Substitutions in a minibinder against a Chloroflexota DUF4268 protein

The starting design was a 70-residue minibinder that sat with its first helix, two strands and several loops against a DUF4268 domain-containing protein from Chloroflexota.

Target sequence, possibly one domain of the protein: MRCSEFMRALPDTVERYLPPERRHLHHRVWTFGCQLYEENPRLHYEIVRTSLRFGDRLELGLHFESRSPRVNQALLAFFQAHLVEIKATLGPGFEAEPWDRGWTKVYETVPLEPYNRDFLERVGRRMAEIIIVLHPMFITACQSL

Starting binder: MPKPTDEEAEAWLLFFLNETPFFDGPVVSVTIRAISDPDEPFRTYTVTVEDEDGEISEPEDIEVYLAQMR

Predicted complex (target, then binder):
């Protein structure tokens, strides 16, 4: 399938692997990516093709792209304090770091594979696992703001 | 982040549109026909592509997230 078709199919695919209480996420899809969020579209989960400099990979993560660098840094600091536990639960490839414009993120990358149904299911399932682990932490972090 | 030039965007699009599959077969060039900025941080490029046989595509809208275009 096309990359855009893959990205459009991701919200429903992720939702099938989520428990019922997490099946109320909104989404925003574009040609090369997909965002899932509860309330604030700037604090979202993302599946996106990485930049040319990092090779053929997908990024899966939680992005803090609010208009407040202070809020973004506070969320990052919370997740950095728990990064050992995150790596133990979700794998050693997880990172928590700043990126452009005062935005911050908690993410991993995976090798890009042909955009087919098997890969769609694996990426969708993996993003659901990430949401299940990170979302309770995200709720806690937001309450501490 | 500064918005890309049209040349930077065409190069970026050429790379990503050759990942499997977006068009039928390899793309050798991308031409931007129109630009629209619907909402920050998204942009839509209306493009045509040339394949290795010299065939020019119909115009197609490619939506990008500007932060991704690095």

The binder's third strand paired with the target's backbone through a hydrogen bond from E63 to target T31. Binder W12, F16 and I62 gathered around target F32, while binder F42, E63 and Y65 lay against target W30. Around these aromatic contacts, acidic binder residues formed salt bridges with target R2, R28 and R49.

All structures, and all verdicts on whether binding rose, fell or held, were computed rather than measured. Each mutant was compared with the reference, the best design up to that point.

F16L+E19I had weaker predicted binding than the start. In the first helix, F16 had touched target F32, R49 and L52, and E19 had formed a salt bridge with R49. The mutant gave up both a ring and a charge, but it could not be placed reliably on the target, and the two effects could not be separated.

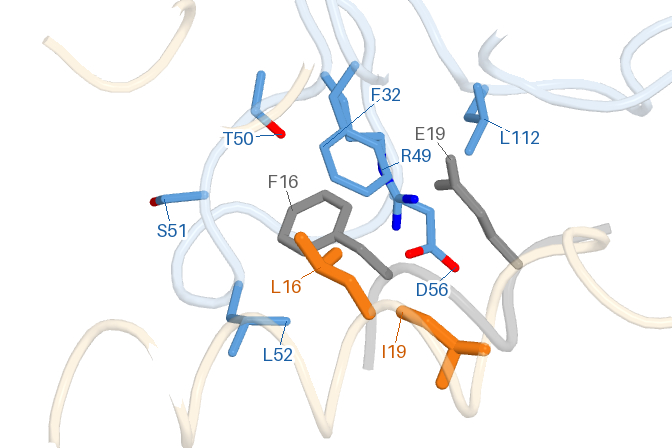
F16L+E19I overlaid on the reference pose near target F32, R49 and L52, with old side chains gray, new ones orange and target residues blue. Here and below, any dashes link polar atoms that lie close in one sampled model; only those that persist from model to model count as bonds in the text.

P4I+F22D left predicted binding about the same and was not kept. Binder position 4 made no lasting contact in either form. The loop residue F22 had rested against target R2 and T31, whereas aspartate formed a salt bridge with R2 and a hydrogen bond to the backbone of target C3. These polar gains may have offset the loss of the ring and of a contact between binder M1 and target R101.

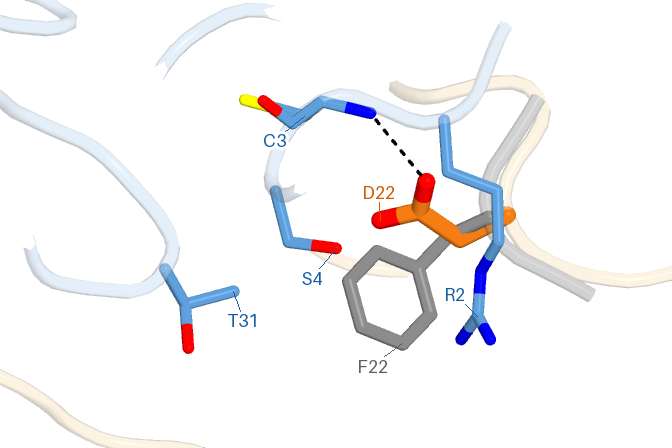
F22D beside target R2, C3, S4 and T31.

With L13P+E63G, predicted binding weakened. L13 had no stable contact with the target, but E63 had hydrogen-bonded to target T31, lain against W30 and paired with R28. No dependable binding mode emerged. Proline tends to break helices and glycine to loosen strands, so damage to the fold may have added to the loss of the glutamate.

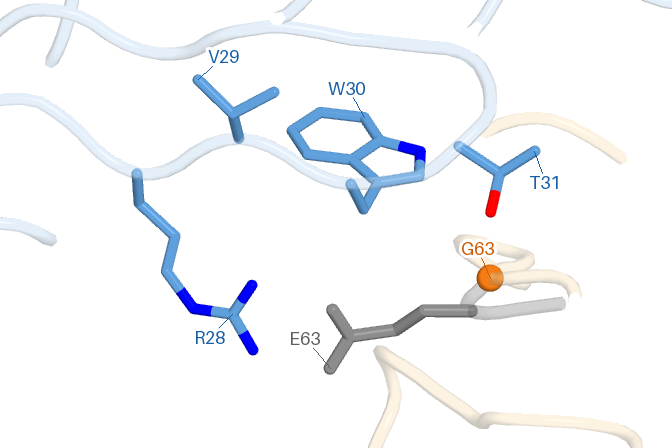
E63G overlaid on the reference pose near target R28, W30 and T31.

E40D+E60R was predicted to bind more weakly. The loop residue E40 had only grazed target R42 and R67, while E60, on the third strand, had a salt bridge with target R2. The mutant's placement was uncertain. Repulsion between the new arginine and R2 is a plausible cause, though it was not tested alone.

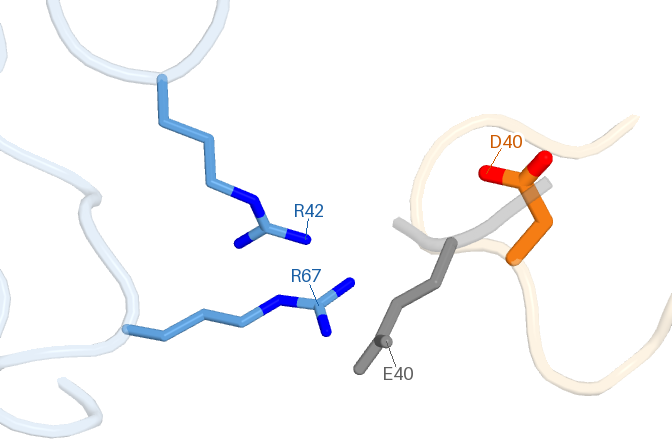
E40D overlaid on the reference pose near target R42 and R67.

F42E weakened predicted binding. From the second strand, F42 had lain against target R28 and W30. Glutamate could in principle pair with the arginine, but no convincing complex resulted, which suggests that this spot suits a flat, nonpolar ring better than a charge.

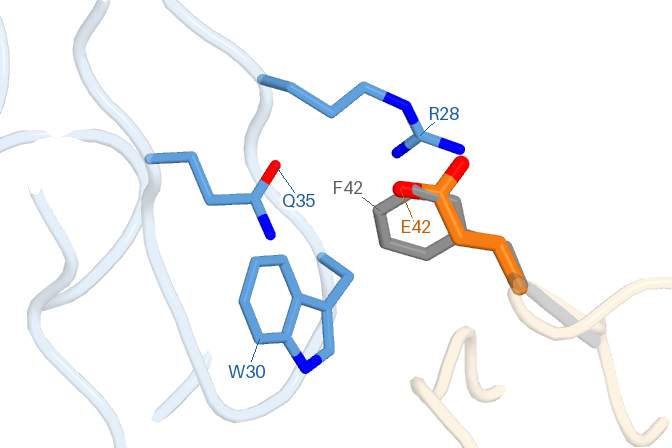
F42E overlaid on the reference pose near target R28, W30 and Q35.

F16L alone gave weaker predicted binding. The model could not settle on a position for the binder. Leucine probably filled less of the space among target F32, R49 and L52 than phenylalanine had, a loss the starting interface apparently could not absorb.

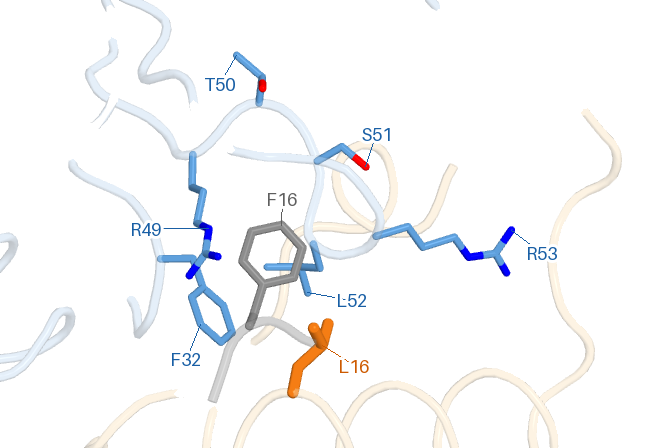
F16L among target F32, R49 and L52.

For F15L+E60V, the prediction was weaker binding. The pair shrank a helix side chain that had touched target L52 and removed the acid that had paired with target R2. Either could have mattered, and the mutant's own contacts were too uncertain to read.

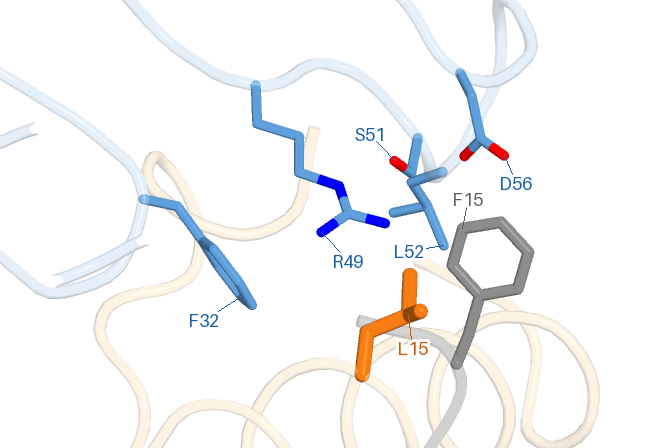
F15L near target R49, L52 and D56.

F22E+F42N came out weaker in predicted binding. Two binder rings were removed, one from target R2 and T31 and the other from target R28 and W30, and no reliable arrangement remained. The earlier mutants cast more suspicion on position 42, since an acid at 22 had been tolerated.

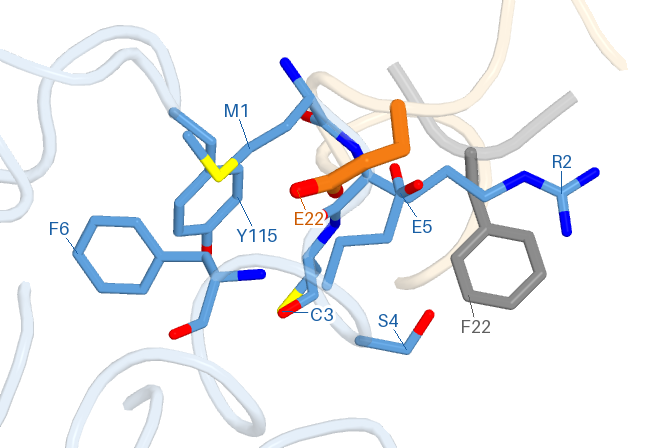
F22E overlaid on the reference pose near target R2, C3 and S4.

W12E+Y65M made predicted binding weaker. Binder W12 had covered target F32, and binder Y65 had lain against target W30 while hydrogen-bonding to target E65. The complex was poorly defined, perhaps because both aromatic patches on the target lost a partner at once.

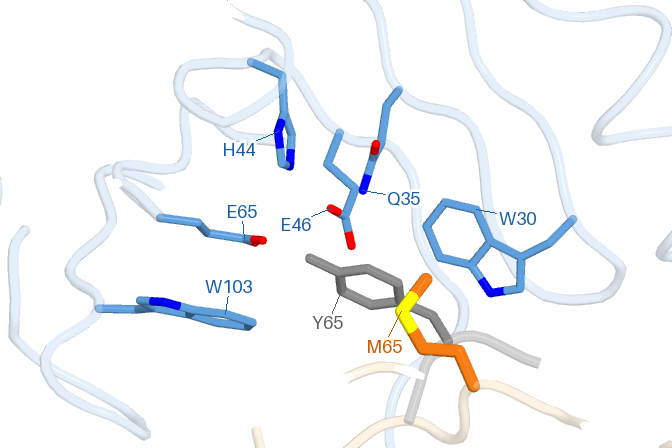
Y65M near target W30, E46, E65 and W103.

F15L alone made no appreciable difference to predicted binding and was not carried forward. Leucine only brushed target L52, and the salt bridge from binder D39 to target R28 disappeared, so neither contact seemed essential. This pointed to E60V as the likelier liability in F15L+E60V.

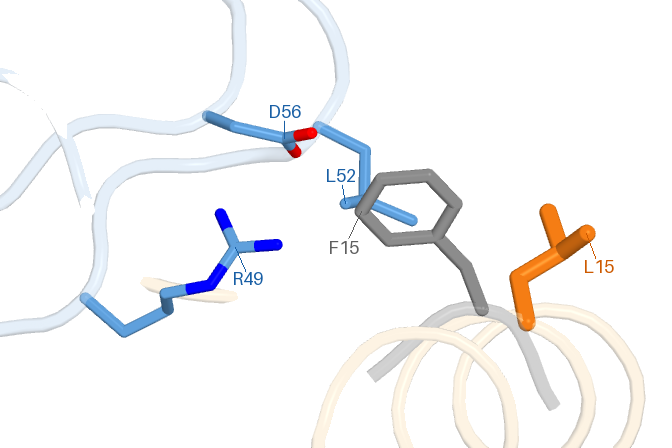
F15L beside target R49, L52 and D56.

F16Y+E60F led to weaker predicted binding. It added a hydroxyl to the ring beside target F32 and R49 and put an uncharged ring in place of the acid facing target R2. The binder could not be positioned with confidence, as with the other mutants that removed E60.

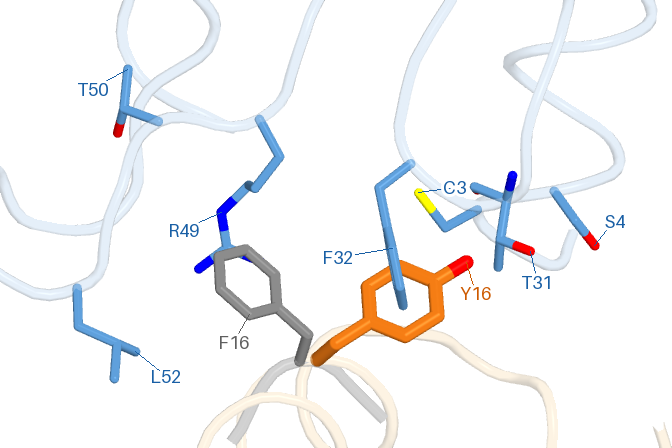
F16Y overlaid on the reference pose near target F32, R49 and L52.

P41D made predicted binding far stronger, and this mutant became the reference. The loop proline had made no consistent contact, whereas aspartate formed salt bridges with target R28 and R42. Neighbouring binder E40 now paired with target R42 and R67, although binder E63 lost its bridge to R28. The extra acid appears to have secured the loop against a cluster of arginines.

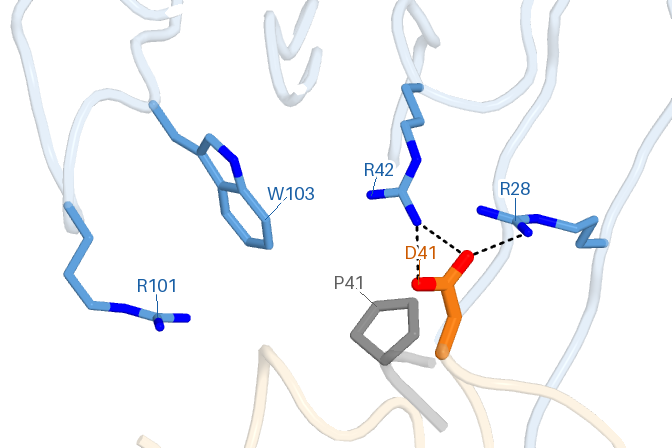
P41D among target R28, R42, R101 and W103.

Adding T20E left predicted binding essentially unchanged, so threonine stayed. In the reference, this loop residue touched target C3, F32 and Y115. Glutamate kept only C3, adding a hydrogen bond to its backbone. Elsewhere, binder E63 regained target R28 and binder V64 met F32, while binder P21 and F22 lost contact with Y115 and T31, respectively. The gains and losses seemingly cancelled.

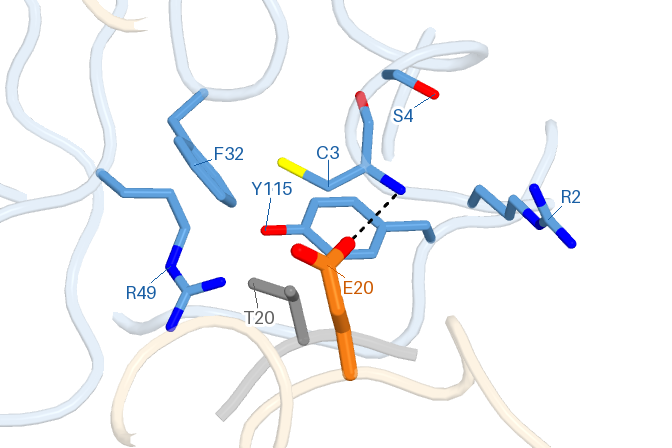
T20E near target C3, F32 and Y115.

Under E60G+Q68V, predicted binding was far weaker. Binder E60 had paired with target R2, and Q68, in the C-terminal loop, had touched target V48 and hydrogen-bonded to W30 and the backbone of R49. Neither replacement can supply those polar side-chain interactions, which may explain why no trustworthy complex was found.

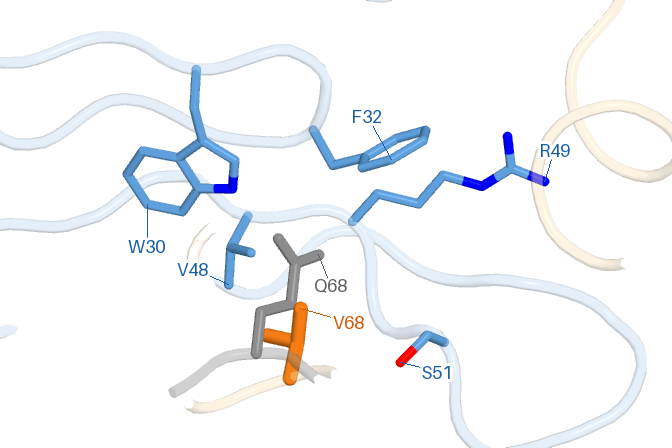
Q68V near target W30, V48 and R49.

E40D+F42Y weakened predicted binding greatly, conservative as both substitutions were. The shorter acid may have fallen short of target R42 and R67, or the added hydroxyl may have fitted poorly against target R28 and W30. Without a reliable placement, the cause stayed unresolved.

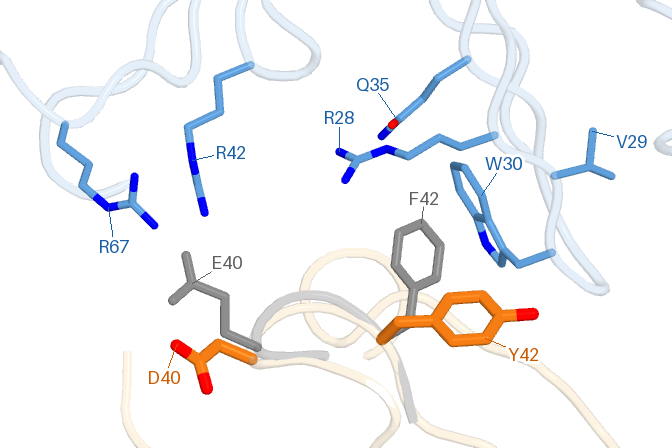
E40D+F42Y overlaid on the reference pose near target R28, W30, R42 and R67.

E19D+Q68L was predicted to bind far more weakly. Binder D19 gained a salt bridge with target R49 and contact with L52, though like E19 it sat near the negative charge of target D56. Binder L68 touched target W99 in place of glutamine's contacts with W30, V48 and R49, and binder M1 left target R101. Losing the glutamine's hydrogen bonds seems the likelier cause, since the mutant carrying Q68V had fared similarly.

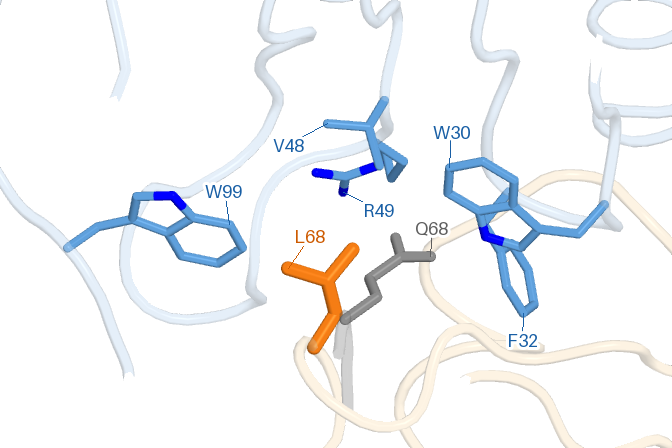
Q68L near target W30, V48, R49 and W99.

With F16Y+E19N, predicted binding was weaker. Tyrosine kept the contacts with target F32 and R49 and added hydrogen bonds to the backbone of T50 and S51, while asparagine removed the like charge near target D56. Binder E63 regained target R28, but binder T20 lost C3 and binder R70 lost its salt bridge with D100. These mixed changes do not clearly explain the result.

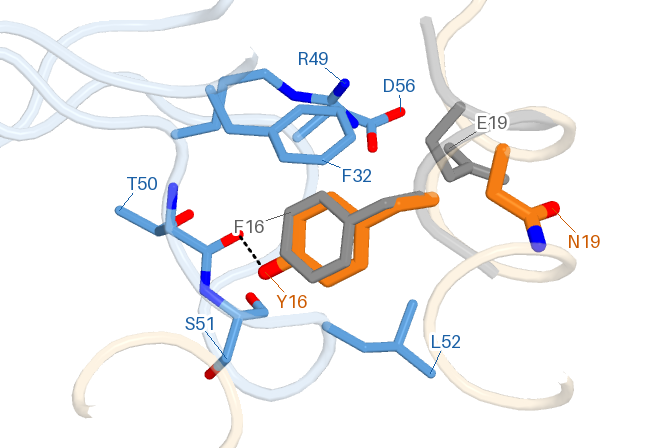
F16Y+E19N near target F32, R49, T50, S51 and D56.

F16L+F22E strengthened predicted binding, and both substitutions joined P41D in the reference. Leucine kept target F32 but lost R49, and binder L17 also reached F32. Binder E22 preserved the phenylalanine's contacts with target R2 and T31, then added a salt bridge to R2 and hydrogen bonds to the backbone of C3 and S4 and the S4 side chain. A carboxylate suits such a site at the start of a helix, where backbone NH groups are exposed. Because F16L alone had been unfavorable, F22E probably drove the gain, although that earlier test lacked P41D.

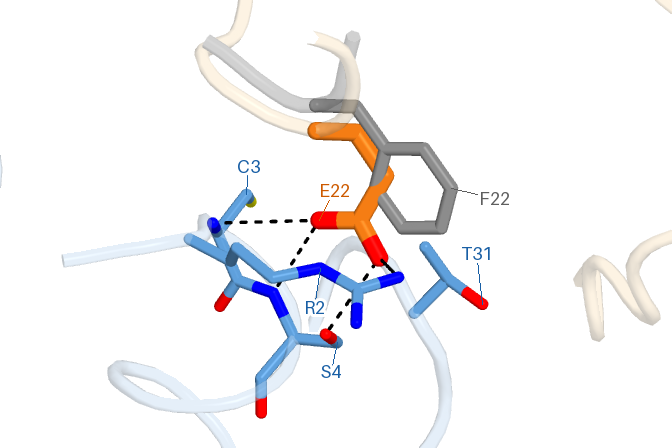
F22E beside target R2, C3, S4 and T31.

L16E+Y65K gave stronger predicted binding and became the reference. Binder E16 still touched target F32 and added a salt bridge with R49. Binder K65 stayed against target W30, reached W103 and replaced the tyrosine's hydrogen bond with salt bridges to target E46 and E65. Binder D41 also gained target R101 and W103, while binder Q68 settled against W30 and lost its bond to the R49 backbone. Both new side chains offer a carbon stem for packing and a complementary charge at the tip, which may explain the gain, but neither was tested alone.

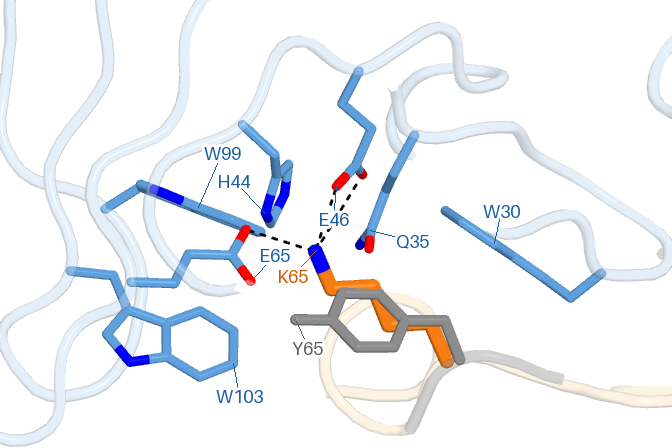
Y65K among target W30, E46, E65 and W103.

The best design overall carried F16E+F22E+P41D+Y65K relative to the start, and its predicted binding was far stronger, with a confidently modelled interface.

Final binder: MPKPTDEEAEAWLLFELNETPEFDGPVVSVTIRAISDPDEDFRTYTVTVEDEDGEISEPEDIEVKLAQMR

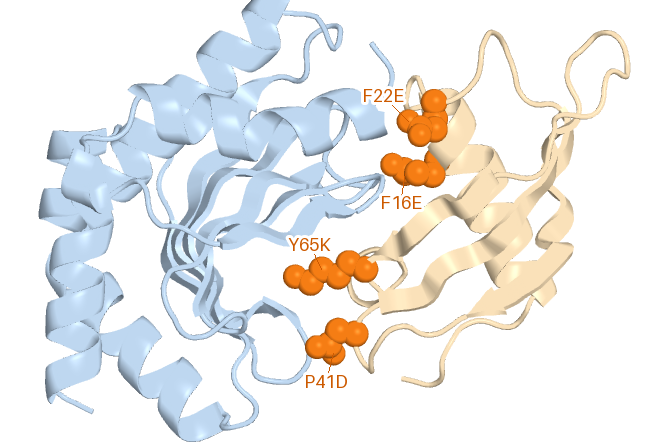
The whole final complex, with the target pale blue, the binder pale orange and side chains that differ from the start as orange spheres.

Taken together, the predictions favor a binder that covers target W30 and F32 and matches the charges around them. In the best design, binder F42 lay against W30, binder W12, L17, I62 and V64 surrounded F32, and binder E63 held the backbone pairing with T31. The favored charges were acids at binder 39 to 41 for target R28, R42, R67 and R101, glutamates at 22 and 60 for target R2, and lysine at 65 for target E46 and E65. Binder position 16 depended on context: phenylalanine beat leucine in the starting interface, but glutamate facing target R49 served well once other contacts were in place. Binder positions 15 and 20 tolerated the changes tried.

The predictions argue against replacing binder F42 and, on the evidence of paired substitutions, against removing the acid at 60, shortening E40, making Q68 hydrophobic or putting proline and glycine into the interface helix and strand. They favor added charge where it meets an opposite charge on the target while preserving the packing on W30 and F32.